# Side-chain changes in an antibody Fv against an anti-sigma factor antagonist

The target is an anti-sigma factor antagonist from Actinomycetota: MGDGQGPAVLELEGEYDLDTVPEIDRFLRRTLGPLYHQDHLVIDLAGTTFVDSSFIAFLVRLASTLRARKRELLLVRPRGQVRKVFGIVGLANVVPVFETVEAARDSLTGGAVPVIPPAFAPAM

The starting Fv, numbered sequentially along each chain: VH: QVQLVQSGAEVKKPGASVKVSCETSGYTSEVLIFSWVRQAPGHGLEWMGWIFPELDMRNYAQKLQGRVTMTTDTSTSTAYMELRSLRSDDTAVYYCARRDLLQPGGEYWGQGTLVTVSS VL: DIQMTQSPSSVSASVGDRVTITCRASQGIENFLAWFQHKPGKAPKLLIYAATNLGSGVPSRFSGSGSGTDFTLTISSLQPEDFATYYCQQTYDSPWTFGQGTRLEIK

Co-folded model of the target and the binder:
């Protein structure tokens, strides 16, 4: 329900690495409560300027936690360095990536199907 | 040193099933993707599908939908590919491959498993 | 399905030669292109990922270039161990199709 508005959207700004990734979980717990894993989650990366492997590992772990409750992690608008890293590792094949928040929301109601963005398929 | 060791060659009759195993050594992260690729005699490589166990995700080539199942067993560090309702044109060498999502240049392949389907 | 077309189908070359193999996709795939080396009786080996990045442990004489629809694998100075069949593979859209292969032979 809250359902009818679609999932919460987390906008990430700036750089995320080993030192700053833990702040994301704290922010989610503060903003959405300690049970935020019980609903679908959209992460908007348009303002994210740098990520490393610790951020990628965090996203996979978060996706795993959500899927244990039959919920999805959806990623939107990776740009610049982030887009390149996602493409190199092939993240879009395992965590859905969309070009708009609207497309991500639509995917949850049987509307839009994730299209692998040109920059995000794995080598295999 | 990562190694992938596949099960031995198999001879099957049409209509049977085959299950090829691929045991990986050298512990790595939980973000492993396993892929299966085959090569029929005189042909090139053909992608069959992949499995990402961490997210319980699978993606199969459309032509194999309904006939293929890819699984893993974490207690034995083994990936499996089962192909059912075998036909003579399924005769091929079957390869497994493993990639760590966090180390994309490090992709390792098994030695291959010959499956022969003949009456 | 995205079709991958390699050229040439085979090439005959001598040790020390510069060898170029091309791969064309039937639609744009940006940089979602890998190159593999495959020798009879052995497992395929990743050479290049994301069109231009060298795989782990791959000699620097191998390089990849291109984006969109046209891609090139280059071996700058051919060595005896480079005689093999080479495949490109797109990973843009399922199924992740391979090219038909290019056989590199000793002249």
């Amino acid at each position: 329900m809250g359902d009818g508005q679609g999932p919460a959207v987390l906008e990430l700004e700036g750089e995320y690495d080993l030192d700053t990734v833990p702040e994301i979980d704290r922010f989610l717990r503060r903003t959405l409560g300690p049970l935020y894993h019980q609903d679908h989650l959209v992460i908007d990366l348009a303002g994210t300027t740098f990520v490393d492997s610790s951020f990628i590992a965090f996203l996979v772990r978060l996706a795993s936690t959500l899927r244990a409750r039959k919920r999805e992690l959806l990623l939107v608008r990776p740009r610049g360095q982030v887009r390149k890293v996602f493409g190199i590792v092939g993240l879009a094949n395992v965590v859905p990536v969309f070009e708009t928040v609207e497309a991500a929301r639509d995917s949850l109601t049987g509307g839009a199907v994730p299209v692998i963005p040109p920059a995000f398929a794995p080598a295999m | 040193q990562v190694q992938l060791v596949q099960s031995g060659a198999e001879v099957k009759k049409p209509g049977a099933s085959v299950k090829v195993s691929c045991e990986t050594s050298g512990y790595t992260s939980e973000v492993l993707i396993f892929s299966w690729v085959r090569q029929a005699p005189g042909h090139g490589l053909e992608w069959m599908g992949w499995i990402f166990p961490e997210l319980d995700m699978r993606n199969y080539a459309q032509k194999l939908q309904g006939r293929v199942t890819m699984t893993t067993d974490t207690s034995t560090s083994t990936a499996y590919m089962e192909l059912r309702s075998l036909r003579s044109d399924d005769t091929a060498v079957y390869y497994c491959a493993r990639r760590d999502l966090l180390q994309p240049g490090g992709e390792y392949w098994g030695q291959g498993t010959l499956v022969t389907v003949s009456s | 399905d995205i079709q991958m077309t390699q050229s040439p189908s085979s090439v005959s070359a001598s040790v020390g030669d510069r060898v170029t193999i091309t791969c064309r996709a039937s639609q744009g795939i940006e940089n979602f292109l890998a190159w593999f080396q495959h020798k009879p009786g052995k497992a395929p080996k990743l050479l290049i990922y994301a069109a231009t990045n060298l795989g782990s442990g791959v000699p620097s004489r191998f390089s990849g270039s291109g984006s969109g629809t046209d891609f090139t694998l280059t071996i700058s100075s051919l060595q005896p161990e480079d005689f093999a069949t080479y495949y490109c593979q797109q990973t843009y859209d399922s199924p992740w199709t391979f090219g038909q292969g290019t056989r590199l032979e000793i002249k």

All structures and binding outcomes here are computational estimates, and none has been measured.

## Heavy Phe52→Ile

In the starting design, heavy Phe52 of CDR-H2 rests against Val60 and Val94, two helical residues of the target. The binder bearing Phe52→Ile is predicted to stick far less well than the starting design, which remains the running best. The variant cannot be placed on the target with confidence, so its contacts offer no explanation.

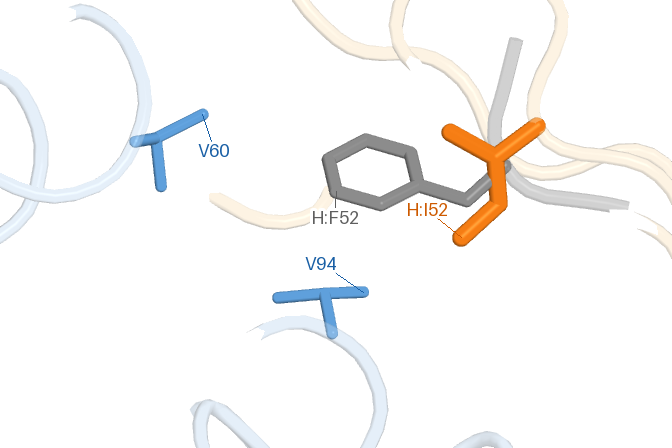
Heavy Phe52→Ile beside target Val60 and Val94, with the old side chain gray, the new one orange and the target's residues blue. Throughout, dashed lines are the polar contacts of just the one model drawn; some don't hold up in repeat predictions, and the text doesn't count them.

## Heavy Val31→Phe

Heavy Val31, in CDR-H1, touches only target Val60. Val31→Phe, when placed in the running best, shifts predicted binding strongly in its favor and is carried forward.

The ring spans target Ala57, Val60 and Arg61, and neighboring heavy Glu30 gains a salt bridge with Arg61. Broader coverage of this helix, together with the ion pair, probably outweighs two lost contacts: light Phe32 with target Ala119, and light Tyr92 with target Pro118.

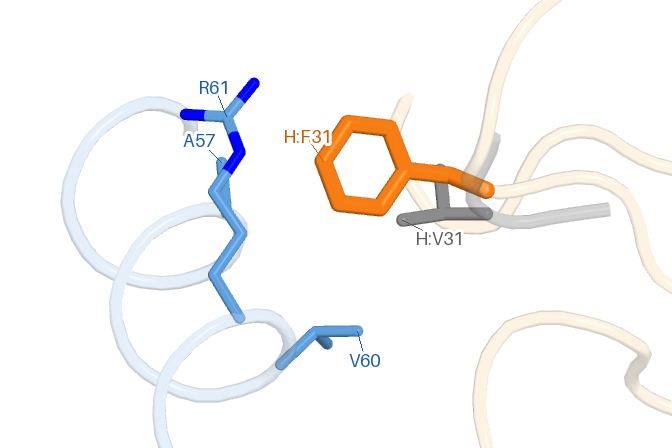
Heavy Val31→Phe with target Ala57, Val60 and Arg61.

## Heavy Leu102→Tyr

Heavy Leu102, in CDR-H3, makes an aliphatic contact with target Ile56. Relative to the running best, Leu102→Tyr makes the predicted interaction far weaker and is dropped. No reliable binding arrangement emerges. The long, rigid phenol may fit poorly where leucine sits, but there are no trustworthy contacts to confirm this.

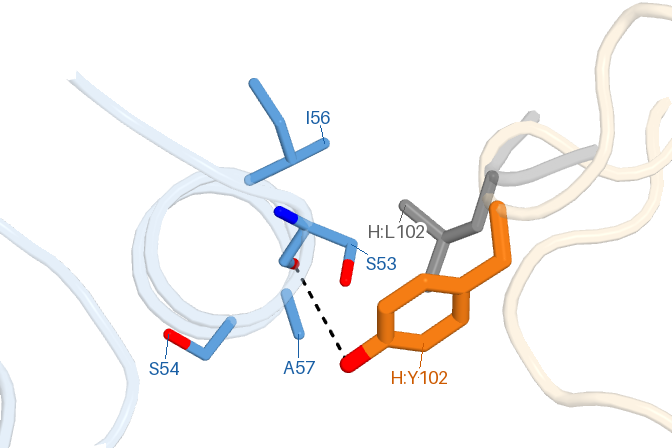
Heavy Leu102→Tyr near target Ser53, Ser54, Ile56 and Ala57.

## Heavy Met57→Asp

Heavy Met57, in CDR-H2, lies against target Arg67 and Val94. Introducing Met57→Asp lowers the binder's predicted affinity, so methionine stays.

The binder shifts on the target, and aspartate only grazes the two residues. A carboxylate near an arginine might seem attractive, yet no salt bridge appears. The change apparently gives up packing and gains nothing in exchange.

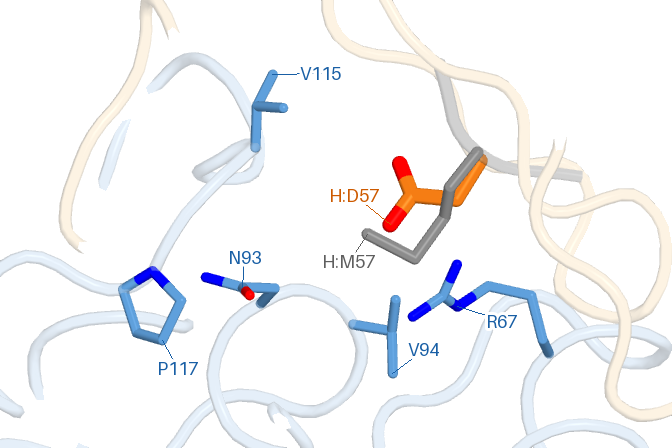
Heavy Met57→Asp near target Arg67, Asn93 and Val94.

## Heavy Phe52→Gly

This change removes the side chain that bridges target Val60 and Val94. The variant is classed as strongly affinity-reducing in the prediction and is set aside.

Glycine holds no stable contact with the target, and nearby heavy Glu54 loses a hydrogen bond and its packing with target Ser64. The ring therefore seems both to cover the valines and to help position the rest of CDR-H2.

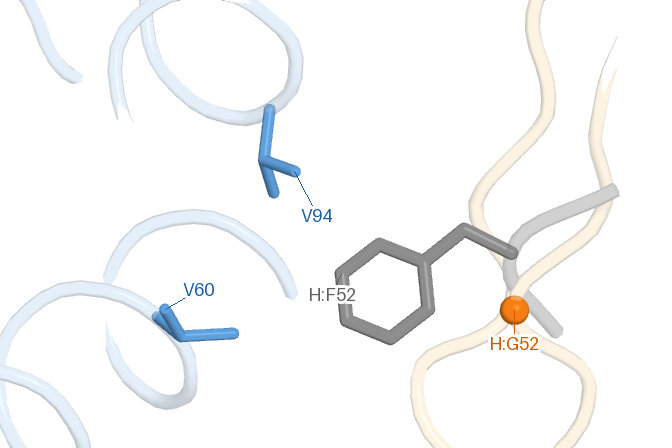
Heavy Phe52→Gly with target Val60 and Val94.

## Heavy Phe52→Ile alongside heavy Phe31

Isoleucine again replaces the ring that touches target Val60 and Val94, this time with heavy Phe31 present. The resulting binder is expected to stick far less well than the running best, which stands.

Isoleucine reaches Val94 alone, the binder moves, and heavy Glu54 again loses a hydrogen bond and packing with target Ser64. Hydrophobicity by itself appears insufficient, since a shorter, branched side chain lacks the ring's span.

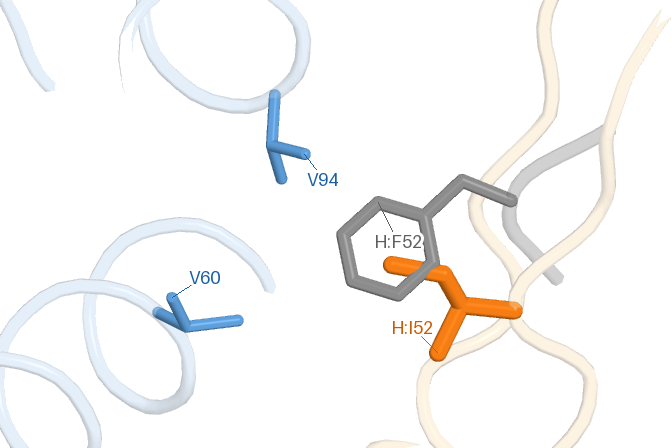
Heavy Phe52→Ile in the heavy Phe31 background, with target Val60 and Val94.

## Heavy Leu101→Phe

Heavy Leu101, in CDR-H3, contacts target Val89. Placed in the running best, Leu101→Phe shifts predicted binding unfavorably and is not kept.

The ring reaches widely, to target Ile56, Val60, Val89, Gly90, Leu91 and Val94. However, light Phe32 lets go of target Gly87, and light Ala50 of target Ile88. The added bulk may ease the light chain away, so that a better-surrounded residue comes at the expense of the interface as a whole.

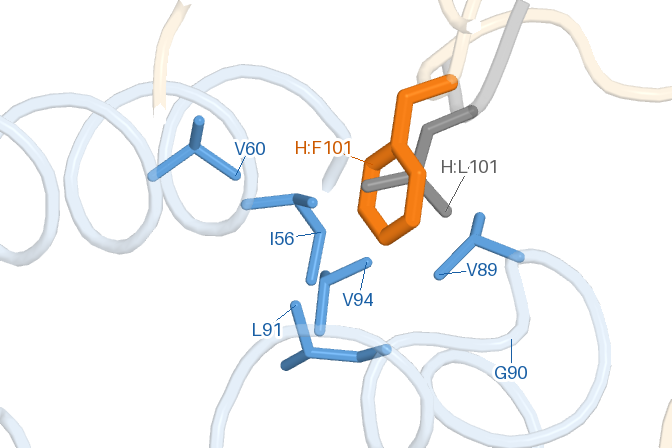
Heavy Leu101→Phe among target Ile56, Val60, Val89, Gly90, Leu91 and Val94.

## Heavy Met57→Asn

A neutral amide replaces the methionine that packs against target Arg67 and Val94. Relative to the running best, Met57→Asn leaves the modelled interaction about as strong, and methionine is retained.

Asparagine hydrogen-bonds to Arg67 and to the Val94 backbone. The binder resettles, light Tyr92 regains target Pro118, and heavy Glu54 loses its backbone hydrogen bond to target Ser64. Gains and losses seem to cancel. Unlike the similarly sized aspartate, asparagine can donate a hydrogen bond, which may explain the difference between them.

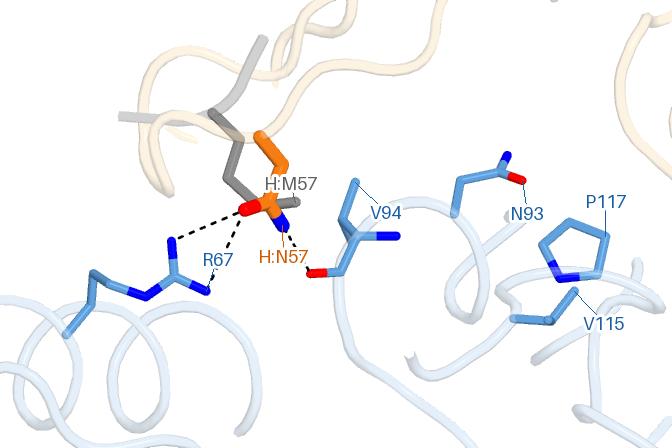
Heavy Met57→Asn near target Arg67, Asn93 and Val94.

## Heavy Phe52→Tyr

This change adds a hydroxyl to the ring lying on target Val60 and Val94. Introducing Phe52→Tyr lowers the computed affinity, though less severely than isoleucine or glycine, and it is not adopted.

Tyrosine keeps Val94 but loses Val60, and its hydroxyl finds no hydrogen-bond partner on the target. The aromatic shape probably preserves part of the fit, while the polar tip suits this nonpolar patch poorly.

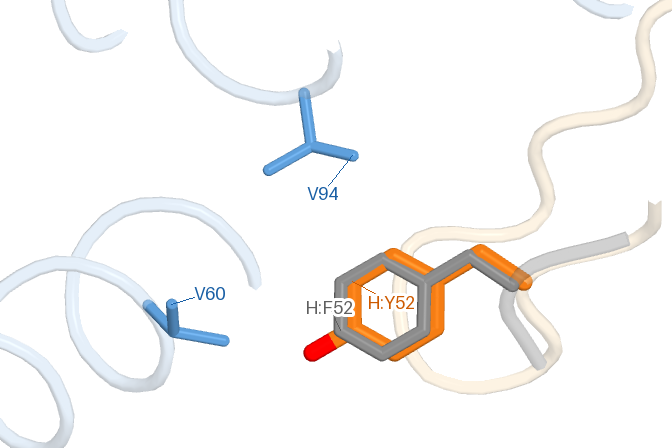
Heavy Phe52→Tyr with target Val60 and Val94.

## Heavy Leu102→Gly

Here the side chain touching target Ile56 is removed. The prediction classes the variant as strongly affinity-reducing, and leucine remains.

Glycine makes no lasting contact, the binder shifts, and heavy Arg99 loses its hydrogen bond to the backbone of target Val89. Leucine plausibly anchors CDR-H3. Since tyrosine also fares badly, the site seems to call for an aliphatic group of moderate size.

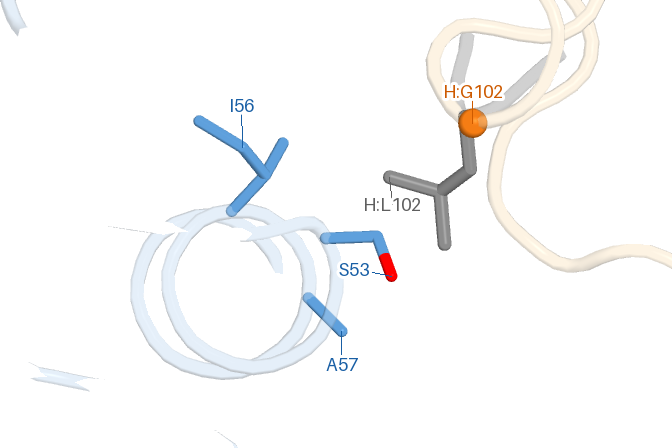
Heavy Leu102→Gly near target Ser53, Ile56 and Ala57.

## Light Phe32→Gln

In the running best, light Phe32 of CDR-L1 leans only on target Gly87. The binder bearing Phe32→Gln is predicted to stick better and becomes the running best.

Glutamine forms a hydrogen bond to the Gly87 backbone. Glycine offers a ring little to pack against but leaves its main chain accessible, so an amide is likely the better partner.

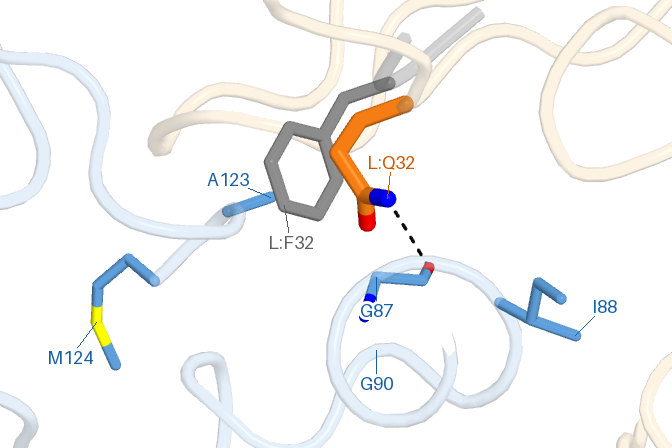
Light Phe32→Gln near target Gly87, Ile88 and Gly90.

## Heavy Phe52→Thr

A small, branched, polar residue replaces the ring on target Val60 and Val94. In the running best, Phe52→Thr shifts predicted binding sharply for the worse and is discarded.

Threonine scarcely reaches Val94, and the binder changes position. Like the other replacements with a discernible interface, it loses Val60, which suggests that spanning both valines is the point of this residue.

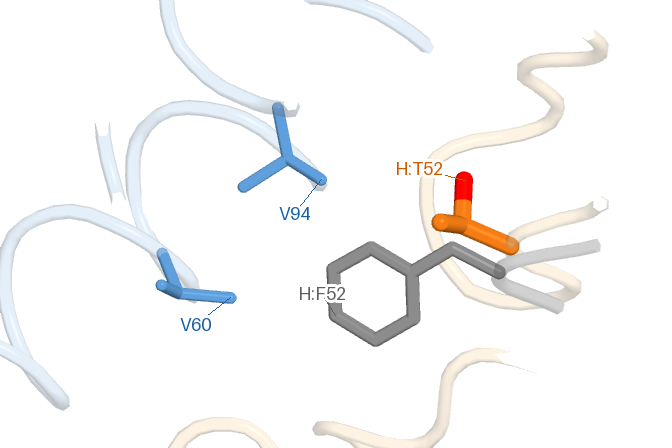
Heavy Phe52→Thr with target Val60 and Val94.

## Heavy Glu54→Ile

Heavy Glu54, in CDR-H2, packs against target Ser64 and hydrogen-bonds to it through both side chain and backbone. Relative to the running best, Glu54→Ile makes the predicted interaction stronger, and it is carried forward.

Isoleucine keeps the backbone hydrogen bond and packs onto target Val60, while heavy Leu101 renews its contact with target Val89. Extending the nonpolar cluster around Val60 is probably worth more than the lost side-chain bond, especially as a carboxylate is costly to strip of water.

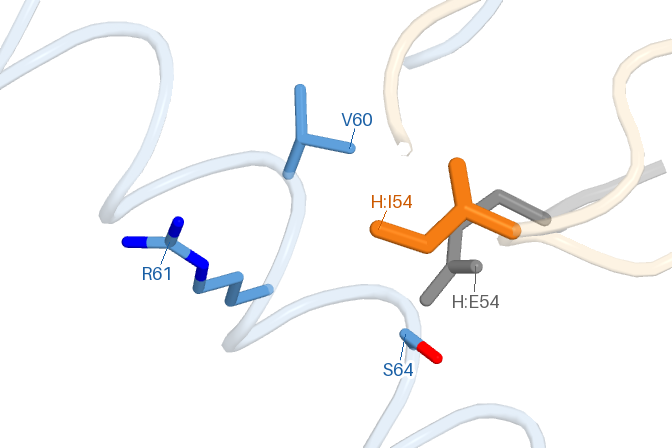
Heavy Glu54→Ile with target Val60, Arg61 and Ser64.

## Heavy Met57→Lys

Lysine replaces the methionine lying on target Arg67 and Val94. Introducing Met57→Lys keeps the predicted affinity about level, and the running best is unchanged.

Lysine still packs against Arg67 and hydrogen-bonds to the Val94 backbone, but it brings a positive charge close to the arginine. The new bond and the repulsion may roughly offset each other.

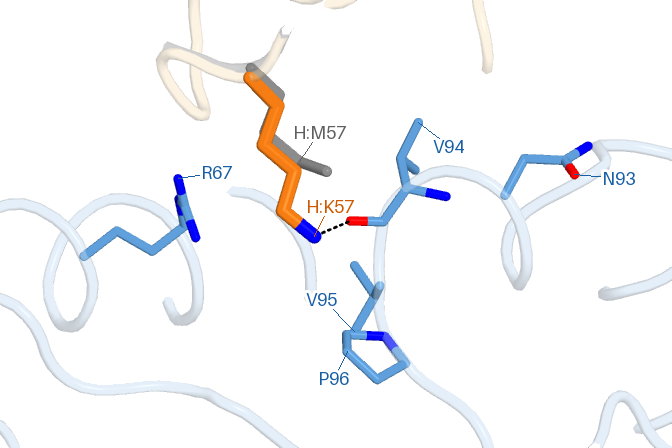
Heavy Met57→Lys near target Arg67, Val94 and Val95.

## The final design

The best design carries heavy Val31→Phe + heavy Glu54→Ile + light Phe32→Gln. Its interface is modelled with confidence, and it is predicted to bind far better than the starting Fv.

Its sequence: VH: QVQLVQSGAEVKKPGASVKVSCETSGYTSEFLIFSWVRQAPGHGLEWMGWIFPILDMRNYAQKLQGRVTMTTDTSTSTAYMELRSLRSDDTAVYYCARRDLLQPGGEYWGQGTLVTVSS VL: DIQMTQSPSSVSASVGDRVTITCRASQGIENQLAWFQHKPGKAPKLLIYAATNLGSGVPSRFSGSGSGTDFTLTISSLQPEDFATYYCQQTYDSPWTFGQGTRLEIK

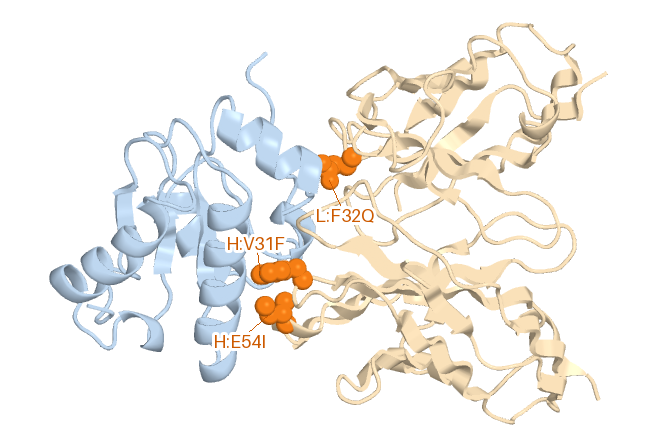
The final complex, with the target pale blue, the binder pale orange and the side chains that differ from the start as orange spheres.

## What the target wants from a binder

The predictions favor close nonpolar coverage of target Val60 and Val94. Heavy position 52 needs phenylalanine to span both. Heavy Phe31 and Ile54 add to the cluster around Val60, alongside the unvaried heavy Leu55, and heavy Glu30 pairs with target Arg61. In CDR-H3, leucine is preferred at heavy 101, against target Val89, and at heavy 102, against target Ile56.

Polar groups are favored or tolerated where they find a backbone partner. Light Gln32 bonds to target Gly87, and heavy Arg99 to target Val89. Heavy position 57 accepts either methionine's packing or an asparagine or lysine that bonds to the main chain of target Val94.

The predictions argue against shrinking heavy Phe52 or adding a hydroxyl to it, removing the side chain at heavy 102, placing aromatic bulk at heavy 101 or 102, and putting aspartate at heavy 57. Extra contacts appear most useful when the rest of the binder can stay seated on the target.